A nanobody against Streptomyces 3-hydroxybutyryl-CoA dehydrogenase

The starting design is a 120-residue nanobody directed at 3-hydroxybutyryl-CoA dehydrogenase from Streptomyces. All structures and outcomes here are computed predictions, with no experimental check.

Target sequence, possibly one domain of the enzyme: MSRDIRRVGVVGGGQMGAGIAEVCARAGLDTVVCEVDAVAARDRVAASLDRAVERGKLTRAAARDALDRMVFSGSLEDLADRQLVVEAVVENADAKTEIFTALDKIVEAPDAVLASNTSSLPVELSAPTPWDR

Starting nanobody: DVQLVESGGGLVQPGGSLRLSCAASGDISSFPIMGWYRQAPGKQRELVATINSRGSTSYADSVKGRFTISRDNAKNTVYLQMNSLRPEDTAVYYCNAVRRESSGGFKKYWGQGTLVTVSS

Co-folded model of the target and the binder:
């Protein structure tokens, strides 16, 4: 029996990572974004939510609630309790390898899912981590 | 259950400096993320600066090079040193702390705010 995913993490707060995190937060998920420039990542999400409100796609209250479900951090260690972590950094195999190696040590749940938001990397560089079954 | 009390706001001339303090009612070494937000009249609250438990910081572009966030875990206090203040820095400044909950996830705490006015 699978458990419901309620706590997610996103590594990388650039355009793609911020978008993934926004979708998760709007769906009601507790979302942690790990990005060195944490303030820029939050601003990116806030601007996107503001546009949705201006276009009538989202109420101001729902946008505030989505941001309230989000935490922006500069430390991978804040992802320790996540059930799903999506890696969304730039396409650099060494950087992704370093991140997955660190997440393997940090993420506590043995059944947590670690996913890469890239299909463009060579298979050998995107090889499954111990948690990617 | 956690209280945050900001102090150090006030009226200052452009180019001046202020140091904001945020005293916490508990051991802030257990708070992985603390930060300062601000809200100017008619605007939404914005994140100004963050600091994590390892001392890593992040700043809004509008304050980089002028503001410095720091934490003193022994005093359970987070600071915001604000230099080269501009009229657009005028806002109510709020301290924010994020604590990991034993049941999983994070809980956010907010102070009541301290007013900073930058005006000639």
């Amino acid at each position: 029996m699978s458990r419901d995913i309620r706590r997610v993490g996103v590594v990388g707060g650039g355009q793609m990572g911020a978008g993934i995190a926004e979708v998760c937060a709007r769906a009601g998920l507790d979302t942690v974004v790990c990005e060195v420039d944490a303030v820029a990542a939050r601003d990116r999400v806030a601007a996107s939510l503001d546009r949705a409100v201006e276009r009538g796609k989202l109420t101001r209250a729902a946008a505030r609630d989505a941001l309230d479900r989000m935490v922006f951090s500069g430390s991978l260690e804040d992802l320790a309790d996540r059930q799903l972590v999506v890696e969304a950094v730039v396409e650099n195999a060494d950087a992704k390898t370093e991140i997955f190696t660190a997440l393997d040590k940090i993420v506590e749940a043995p059944d947590a899912v670690l996913a890469s938001n890239t299909s463009s990397l060579p298979v050998e560089l995107s090889a499954p981590t111990p948690w990617d079954r | 259950d956690v209280q945050l009390v900001e102090s150090g706001g006030g009226l200052v001339q452009p180019g001046g400096s202020l140091r904001l303090s945020c005293a916490a009612s508990g051991d802030i070494s257990s708070f992985p993320i603390m930060g300062w937000y601000r809200q100017a009249p008619g605007k939404q609250r914005e994140l100004v600066a963050t600091i994590n438990s390892r001392g890593s910081t992040s700043y809004a572009d509008s304050v980089k090079g002028r503001f410095t966030i720091s934490r003193d875990n022994a005093k359970n206090t987070v600071y915001l040193q604000m230099n080269s203040l501009r009229p657009e820095d005028t806002a109510v400044y709020y301290c924010n702390a994020v604590r990991r909950e034993s049941s999983g996830g994070f809980k956010k705490y907010w102070g009541q705010g301290t007013l900073v006015t930058v005006s000639s």

Numbering is sequential along each chain, with no antibody scheme. The nanobody uses its framework as well as its three CDR loops. Framework Y37 and L47 lie against the target helix bearing V39 and R42, while binder S58 hydrogen-bonds to target D37 and the backbone of A38 and V39. Binder I33, V98 and F106 cover strand residues V32, V71 and S73, and binder R54 and R100 pair with the target's acidic E77, D78 and D81. Each variant is built on and compared with the best design so far, called the reference.

1. The first variant is Y59H+G104R+F106M. In CDR2, Y59 grazes target D37 and V39; in CDR3, G104 grazes R7 and D81, and F106 rests on V32 and V71. The variant is predicted to bind more favorably and becomes the reference. M106 keeps the hydrophobic contacts, reaches target D78 and makes a backbone hydrogen bond to D30, while H59 and R104 remain peripheral. Binder I33 also gains D78, though the R100 salt bridge and G105 hydrogen bond to D81 disappear. Flexible methionine may fit the strands well, but the credit cannot be divided among the mutations.

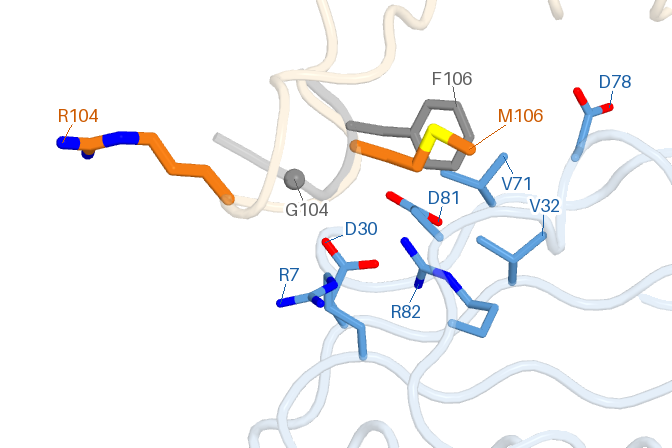
F106M and G104R near target R7, D30, V32 and V71, with old side chains gray, new ones orange and target residues blue. The close-ups each come from a single predicted structure, whose polar contacts are dashed; the text goes by what most predictions agree on, which may be fewer bonds.

2. M106L replaces the methionine that touches target D30, V32, V71 and D78. The complex shows greatly impaired binding in the prediction, so methionine stays. Leucine retains only V71. Both side chains are hydrophobic, which suggests that shape matters: shorter, branched leucine probably cannot span the same surface.

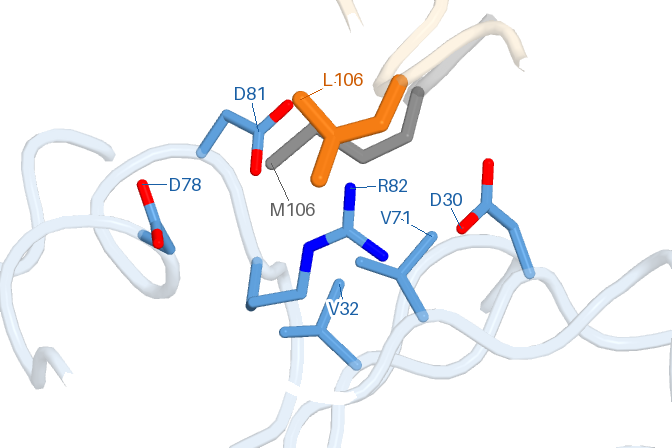
M106L beside target D30, V32, V71 and D78.

3. R54Y removes the CDR2 arginine that forms a salt bridge with target E77. The interaction is expected to be essentially unaffected, and the reference stands. Tyrosine lies against target S75 and E77. Binder N52 gains a hydrogen bond to S75 and R100 a salt bridge with D78, while M106 loses D78. Either the new contacts compensate or the original bridge is worth little.

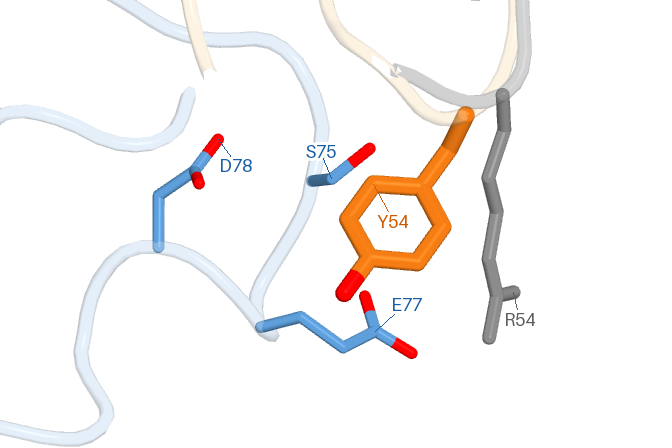
R54Y with target S75, E77 and D78.

4. R54I changes the same partner of target E77 to isoleucine. Predicted affinity is much lower, and the mutation is dropped. I54 finds no lasting contact, and binder M106 loses target V32. Since tyrosine manages without a charge, the missing salt bridge is an incomplete explanation. A hydrophobic side chain branched next to the backbone may suit this loop poorly.

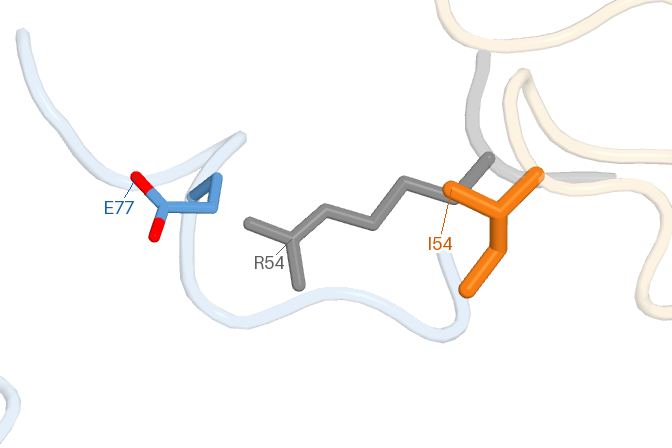
R54I and target E77.

5. P32R alters a CDR1 proline that only brushes target D78. The modelled variant binds more favorably than the reference and replaces it. R32 forms salt bridges with E77 and D78, neighboring acids on a target helix. A long, positive side chain suits such a patch, and this seems to outweigh the contacts lost between binder I33, S58 and R100 and target D78, A38 and D81, respectively.

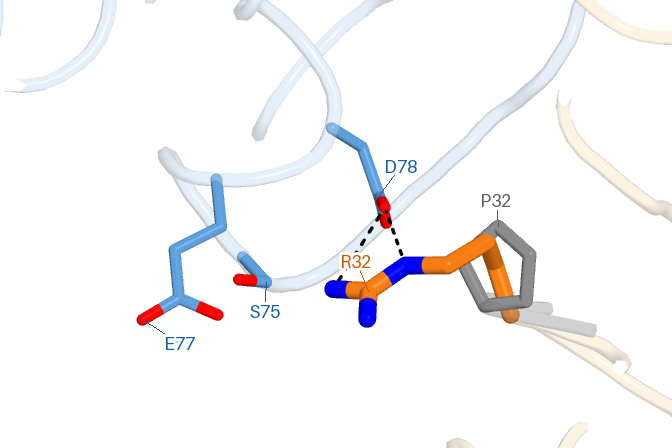
P32R with target S75, E77 and D78.

6. G105R puts arginine in place of a CDR3 glycine lying loosely near target R7, D30, D81 and R82. Computed binding is severely impaired, so glycine is kept. R105 merely skims R7 and D30 and forms no salt bridge. The contacts do little to explain so large a loss; the loop may need glycine's backbone freedom or small size.

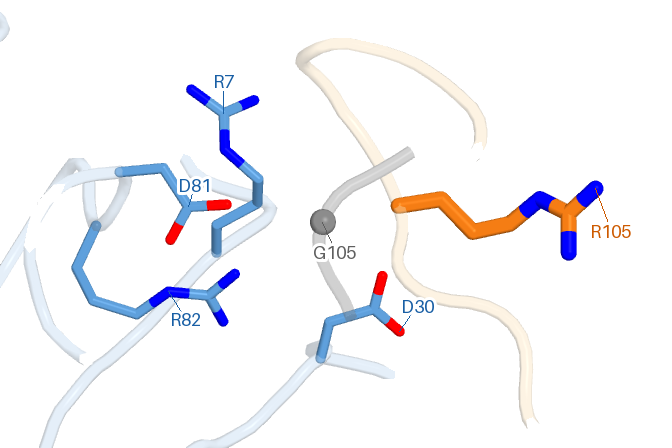
G105R among target R7, D30, D81 and R82.

7. R54P+S58D+R100H changes the binder's partners for target E77, the D37–V39 segment and E108, with which R100 now pairs. The interaction is predicted to be strongly disfavored, and none of the mutations is kept. P54 has no steady partner, and H100 trades E108 for a hydrogen bond to D81. D58 preserves the bonds to the target backbone but brings a negative charge next to D37. Repulsion is plausible, although the other mutations may share the blame.

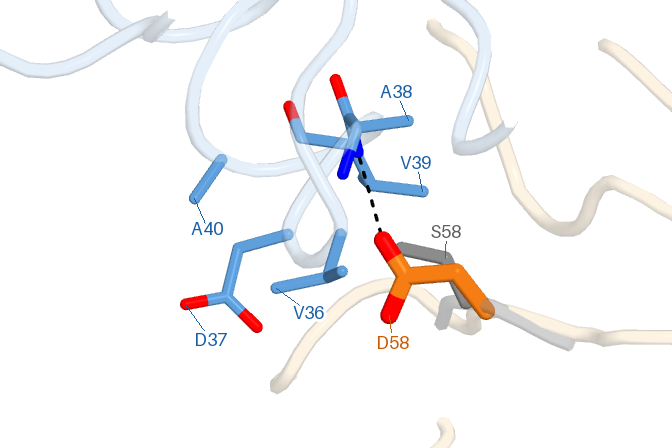
S58D beside target D37, A38 and V39.

8. R32I+I33L+H59Y alters R32, paired with target E77 and D78; I33, resting on S73; and H59, at the fringe of D37 and V39. Affinity is expected to be much lower, and the reference holds. I32 touches D78 but cannot form salt bridges, L33 loses S73, and Y59 stays marginal. Despite new backbone hydrogen bonds from CDR3, the S58 bond to target D37 and the R100 bridge to E108 also go. The CDR1 changes are the likelier causes, though neither is isolated.

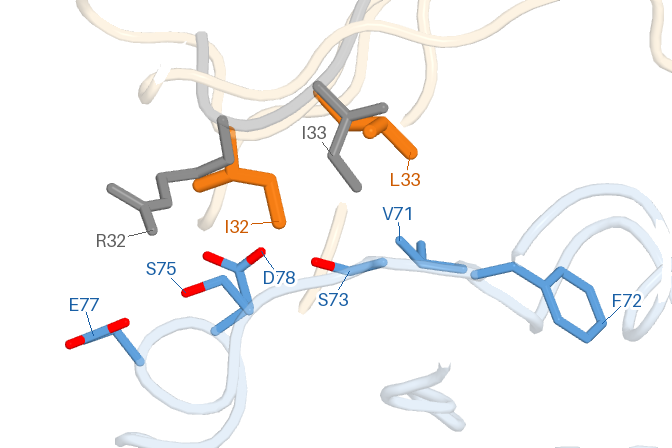
R32I and I33L near target V71, S73, E77 and D78.

9. R100K exchanges the CDR3 arginine paired with target E108 for lysine. In the model, the variant binds about as favorably as the reference, so arginine remains. K100 keeps the salt bridge and also touches target D81. Either long, positive side chain appears adequate among these acidic loop residues.

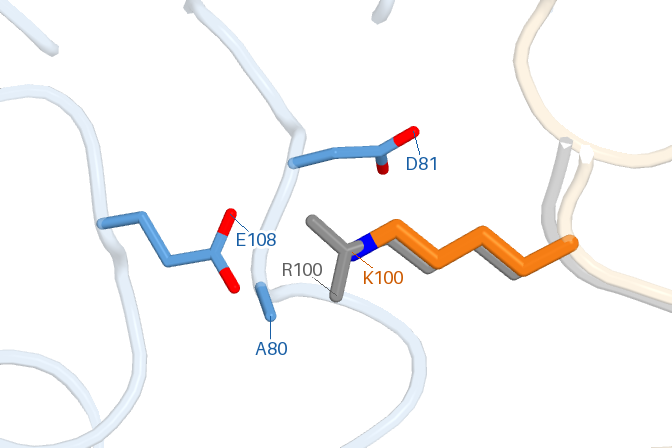
R100K with target A80, D81 and E108.

10. R32H+M106N+K108R changes R32 at target E77 and D78, M106 at V71 and D78, and CDR3's K108, which hydrogen-bonds to the backbone of L67 and M70. Predicted binding is greatly impaired, and the variant is discarded. H32 hardly reaches D78. N106 hydrogen-bonds to D30 and still touches V71, while R108 bonds to the backbone of D68 and M70. The new polar contacts probably cannot replace the R32 salt bridges and methionine's hydrophobic surface.

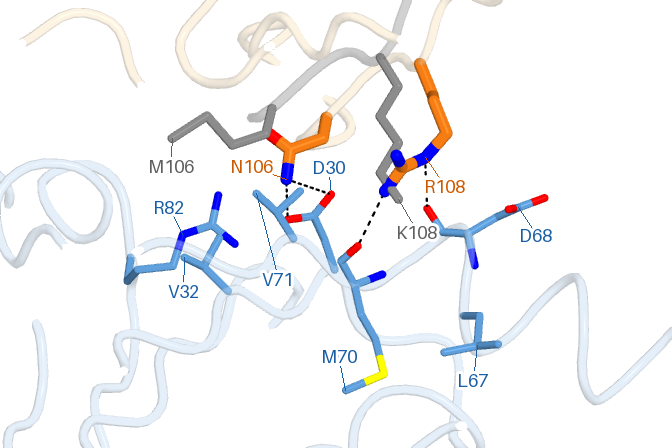
M106N and K108R with target D30, V71, L67, D68 and M70.

11. R32G+S58I+K108Q replaces the binder's contacts with target E77 and D78, with D37–V39, and with the L67 and M70 backbone. The model strongly disfavors this interaction, leaving the reference in place. G32 makes no persistent contact, and I58 lies against A38, S73 and G74 without serine's hydrogen bonds. Q108 still bonds to target backbone. Binder N52 picks up E77 and D78, but I33 loses S73. Removing polar anchors from both CDR1 and CDR2 is a likely cost.

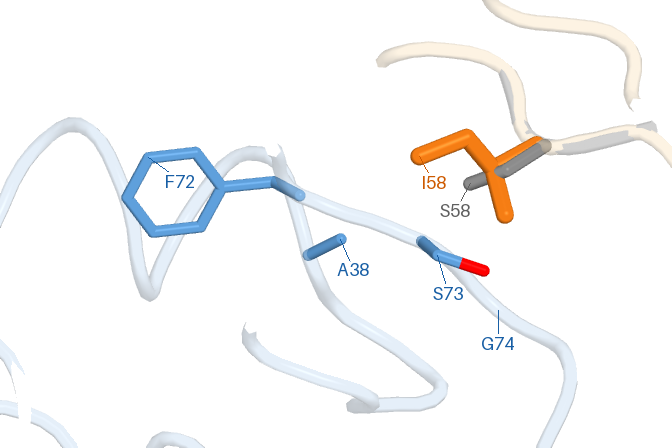
S58I near target A38, S73 and G74, with the old binder laid onto the new pose.

12. S58N changes only the serine bonded to target D37 and the backbone of A38 and V39. Computed affinity is lower, and serine is retained. Asparagine can form hydrogen bonds, yet here it makes only glancing contact with V36 through V39. The start of this target helix seems to need the precise geometry that a small serine provides.

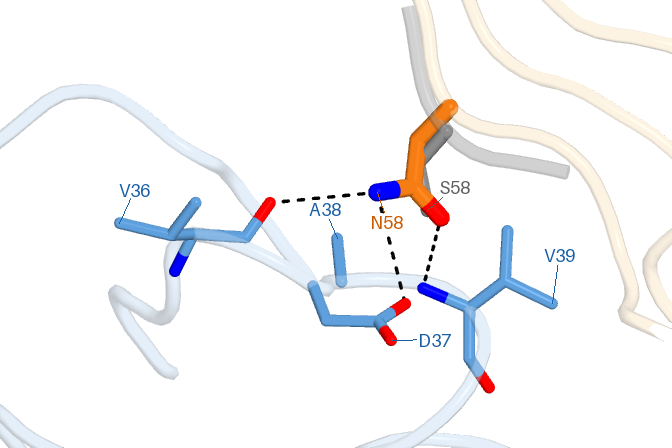
S58N beside target V36, D37, A38 and V39.

13. T50W+S58Y+G105W introduces aromatic residues at T50, lightly touching target A38 and V39; at S58, bonded to D37–V39; and at G105, loosely near R7, D30, D81 and R82. The variant is predicted to bind far less favorably and is set aside. The model cannot place it reliably, so no new contacts can be read. Crowding where small residues sat is one possible cause.

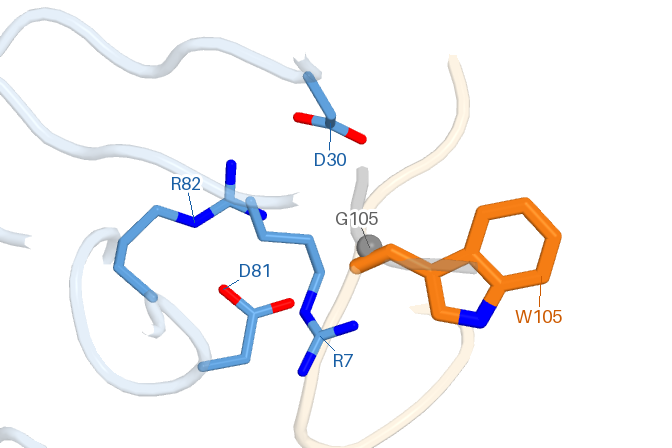
G105W near target R7, D30, D81 and R82, with the variant laid onto the earlier design's pose.

14. M106A trims the side chain lying against target V71 and D78 to a methyl group. Modelled binding is severely impaired, and methionine again stays. The arrangement of the complex becomes uncertain. Taken with the leucine result, this single mutation suggests that reach across the target's strands helps hold the whole interface in place.

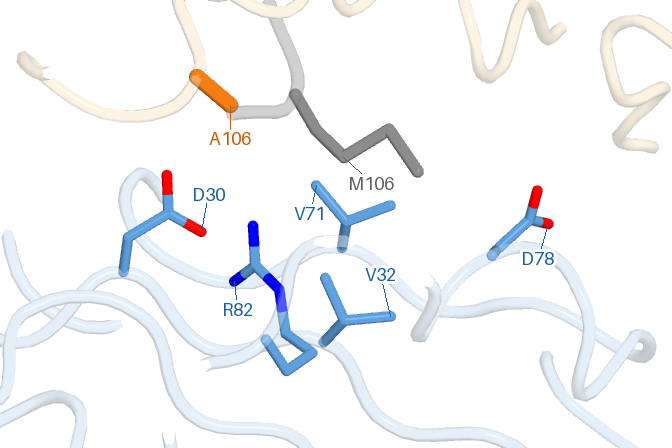
M106A with target D30, V32, V71 and D78.

15. R54H+R100Y+R104N removes the arginines paired with target E77 and E108, along with one that skirts D30. The interaction is expected to be heavily disfavored, and the variant is not kept. No dependable binding mode emerges. Losing so much positive charge opposite an acidic surface could be responsible, but individual effects are unresolved.

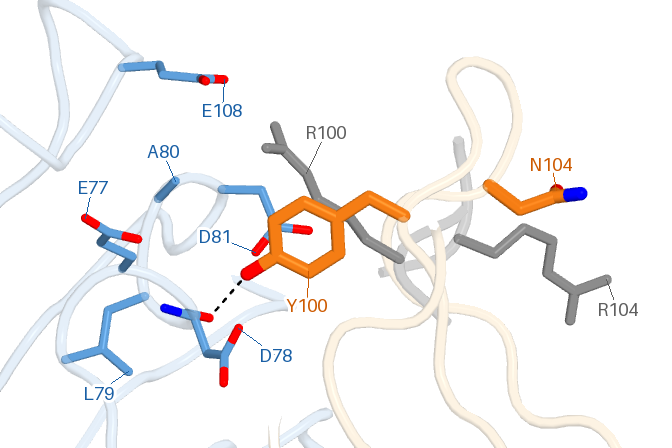
R100Y and R104N near target D78, D81 and E108.

16. S58F+R100L+M106E replaces S58 at target D37–V39, R100 at E108, and M106 at V71 and D78. Predicted affinity is far lower, so the reference is unchanged. The nanobody shifts, with R32 leaving target E77 and D78 for D81. F58 touches A38 and V39 without hydrogen bonds, and L100 meets R7. E106 gains a salt bridge with R82 but sits close to D30 and D81, whose negative charges probably offset that gain.

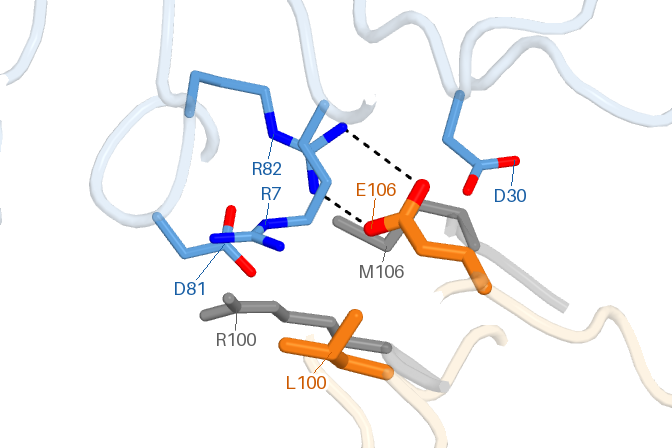
M106E and R100L near target R7, D30, D81 and R82, with the old binder laid onto the new pose.

17. I33L+V98I+R100K makes conservative changes to I33 on target S73, CDR3's V98 on V71, and R100 at E108. In the prediction it binds far less favorably, and it is rejected. Its position on the target is too uncertain to interpret. Because R100K alone is neutral, suspicion falls on I33L, V98I or their combination, perhaps because the fit against this strand is tight.

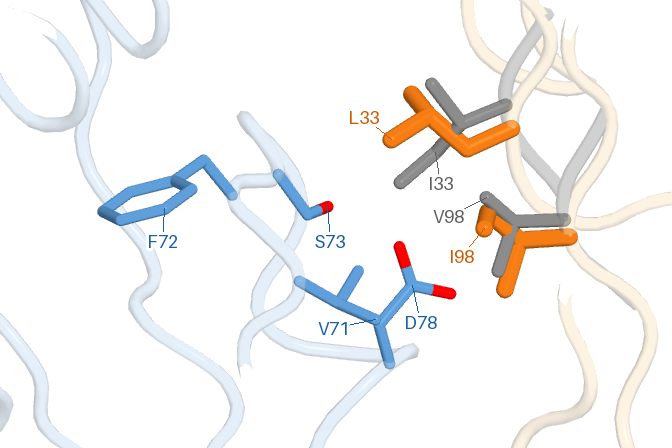
I33L and V98I beside target V71, F72, S73 and D78.

18. R54G removes the side chain paired with target E77 altogether. The complex shows improved predicted binding, and the variant becomes the reference. G54 has no steady target contact, so no new bond at this position explains the gain. Binder R32 already engages E77, which may make R54 redundant, and glycine may relax the CDR2 loop. A backbone effect would also fit the poor result with isoleucine, although that was tested before P32R.

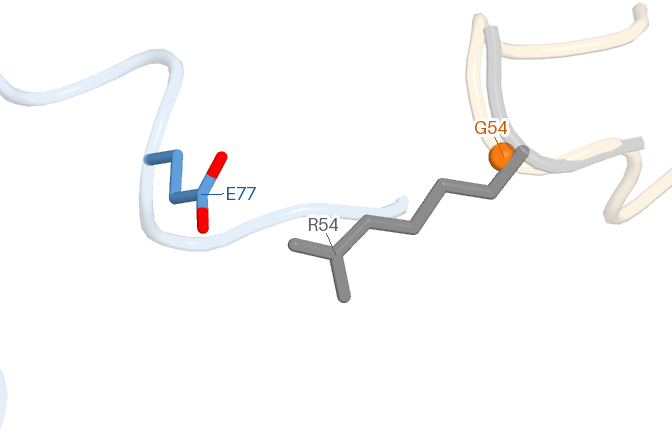
R54G and target E77.

The best design overall carries P32R+R54G+Y59H+G104R+F106M. It is predicted to bind far better than the starting design, and its interface is modelled with confidence.

Final nanobody: DVQLVESGGGLVQPGGSLRLSCAASGDISSFRIMGWYRQAPGKQRELVATINSGGSTSHADSVKGRFTISRDNAKNTVYLQMNSLRPEDTAVYYCNAVRRESSRGMKKYWGQGTLVTVSS

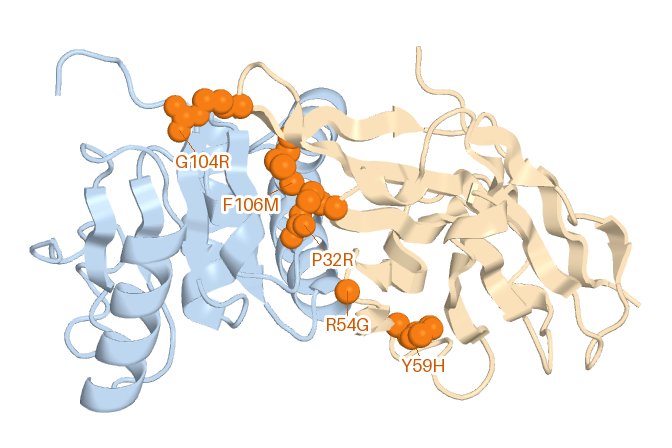
The final complex, with the target pale blue, the binder pale orange and side chains that differ from the start as orange spheres.

Against this target, the predictions favor a close hydrophobic fit on the strands, flanked by positive charge. Binder position 106 does best with long, flexible methionine over target V71, and I33 and V98 are best left as they are against S73 and V71. Arginine at binder position 32 serves target E77 and D78, while arginine or lysine at 100 serves E108. Small, polar S58 anchors the D37–V39 segment. The design also retains framework Y37 and L47 against the target's V39–R42 helix and K108 against the L67–M70 backbone, though none is tested alone. Glycine is favored at binder positions 54 and 105; the separate value of H59 and R104 is unknown.

The predictions argue against shorter side chains at binder position 106, larger ones at 58 or 105, and isoleucine at 54. With less certainty, they also discourage removing the charge at 32 or placing acids near target D30, D37 and D81. Positive charge appears useful only where it is well placed, and even an existing salt bridge can be dispensable.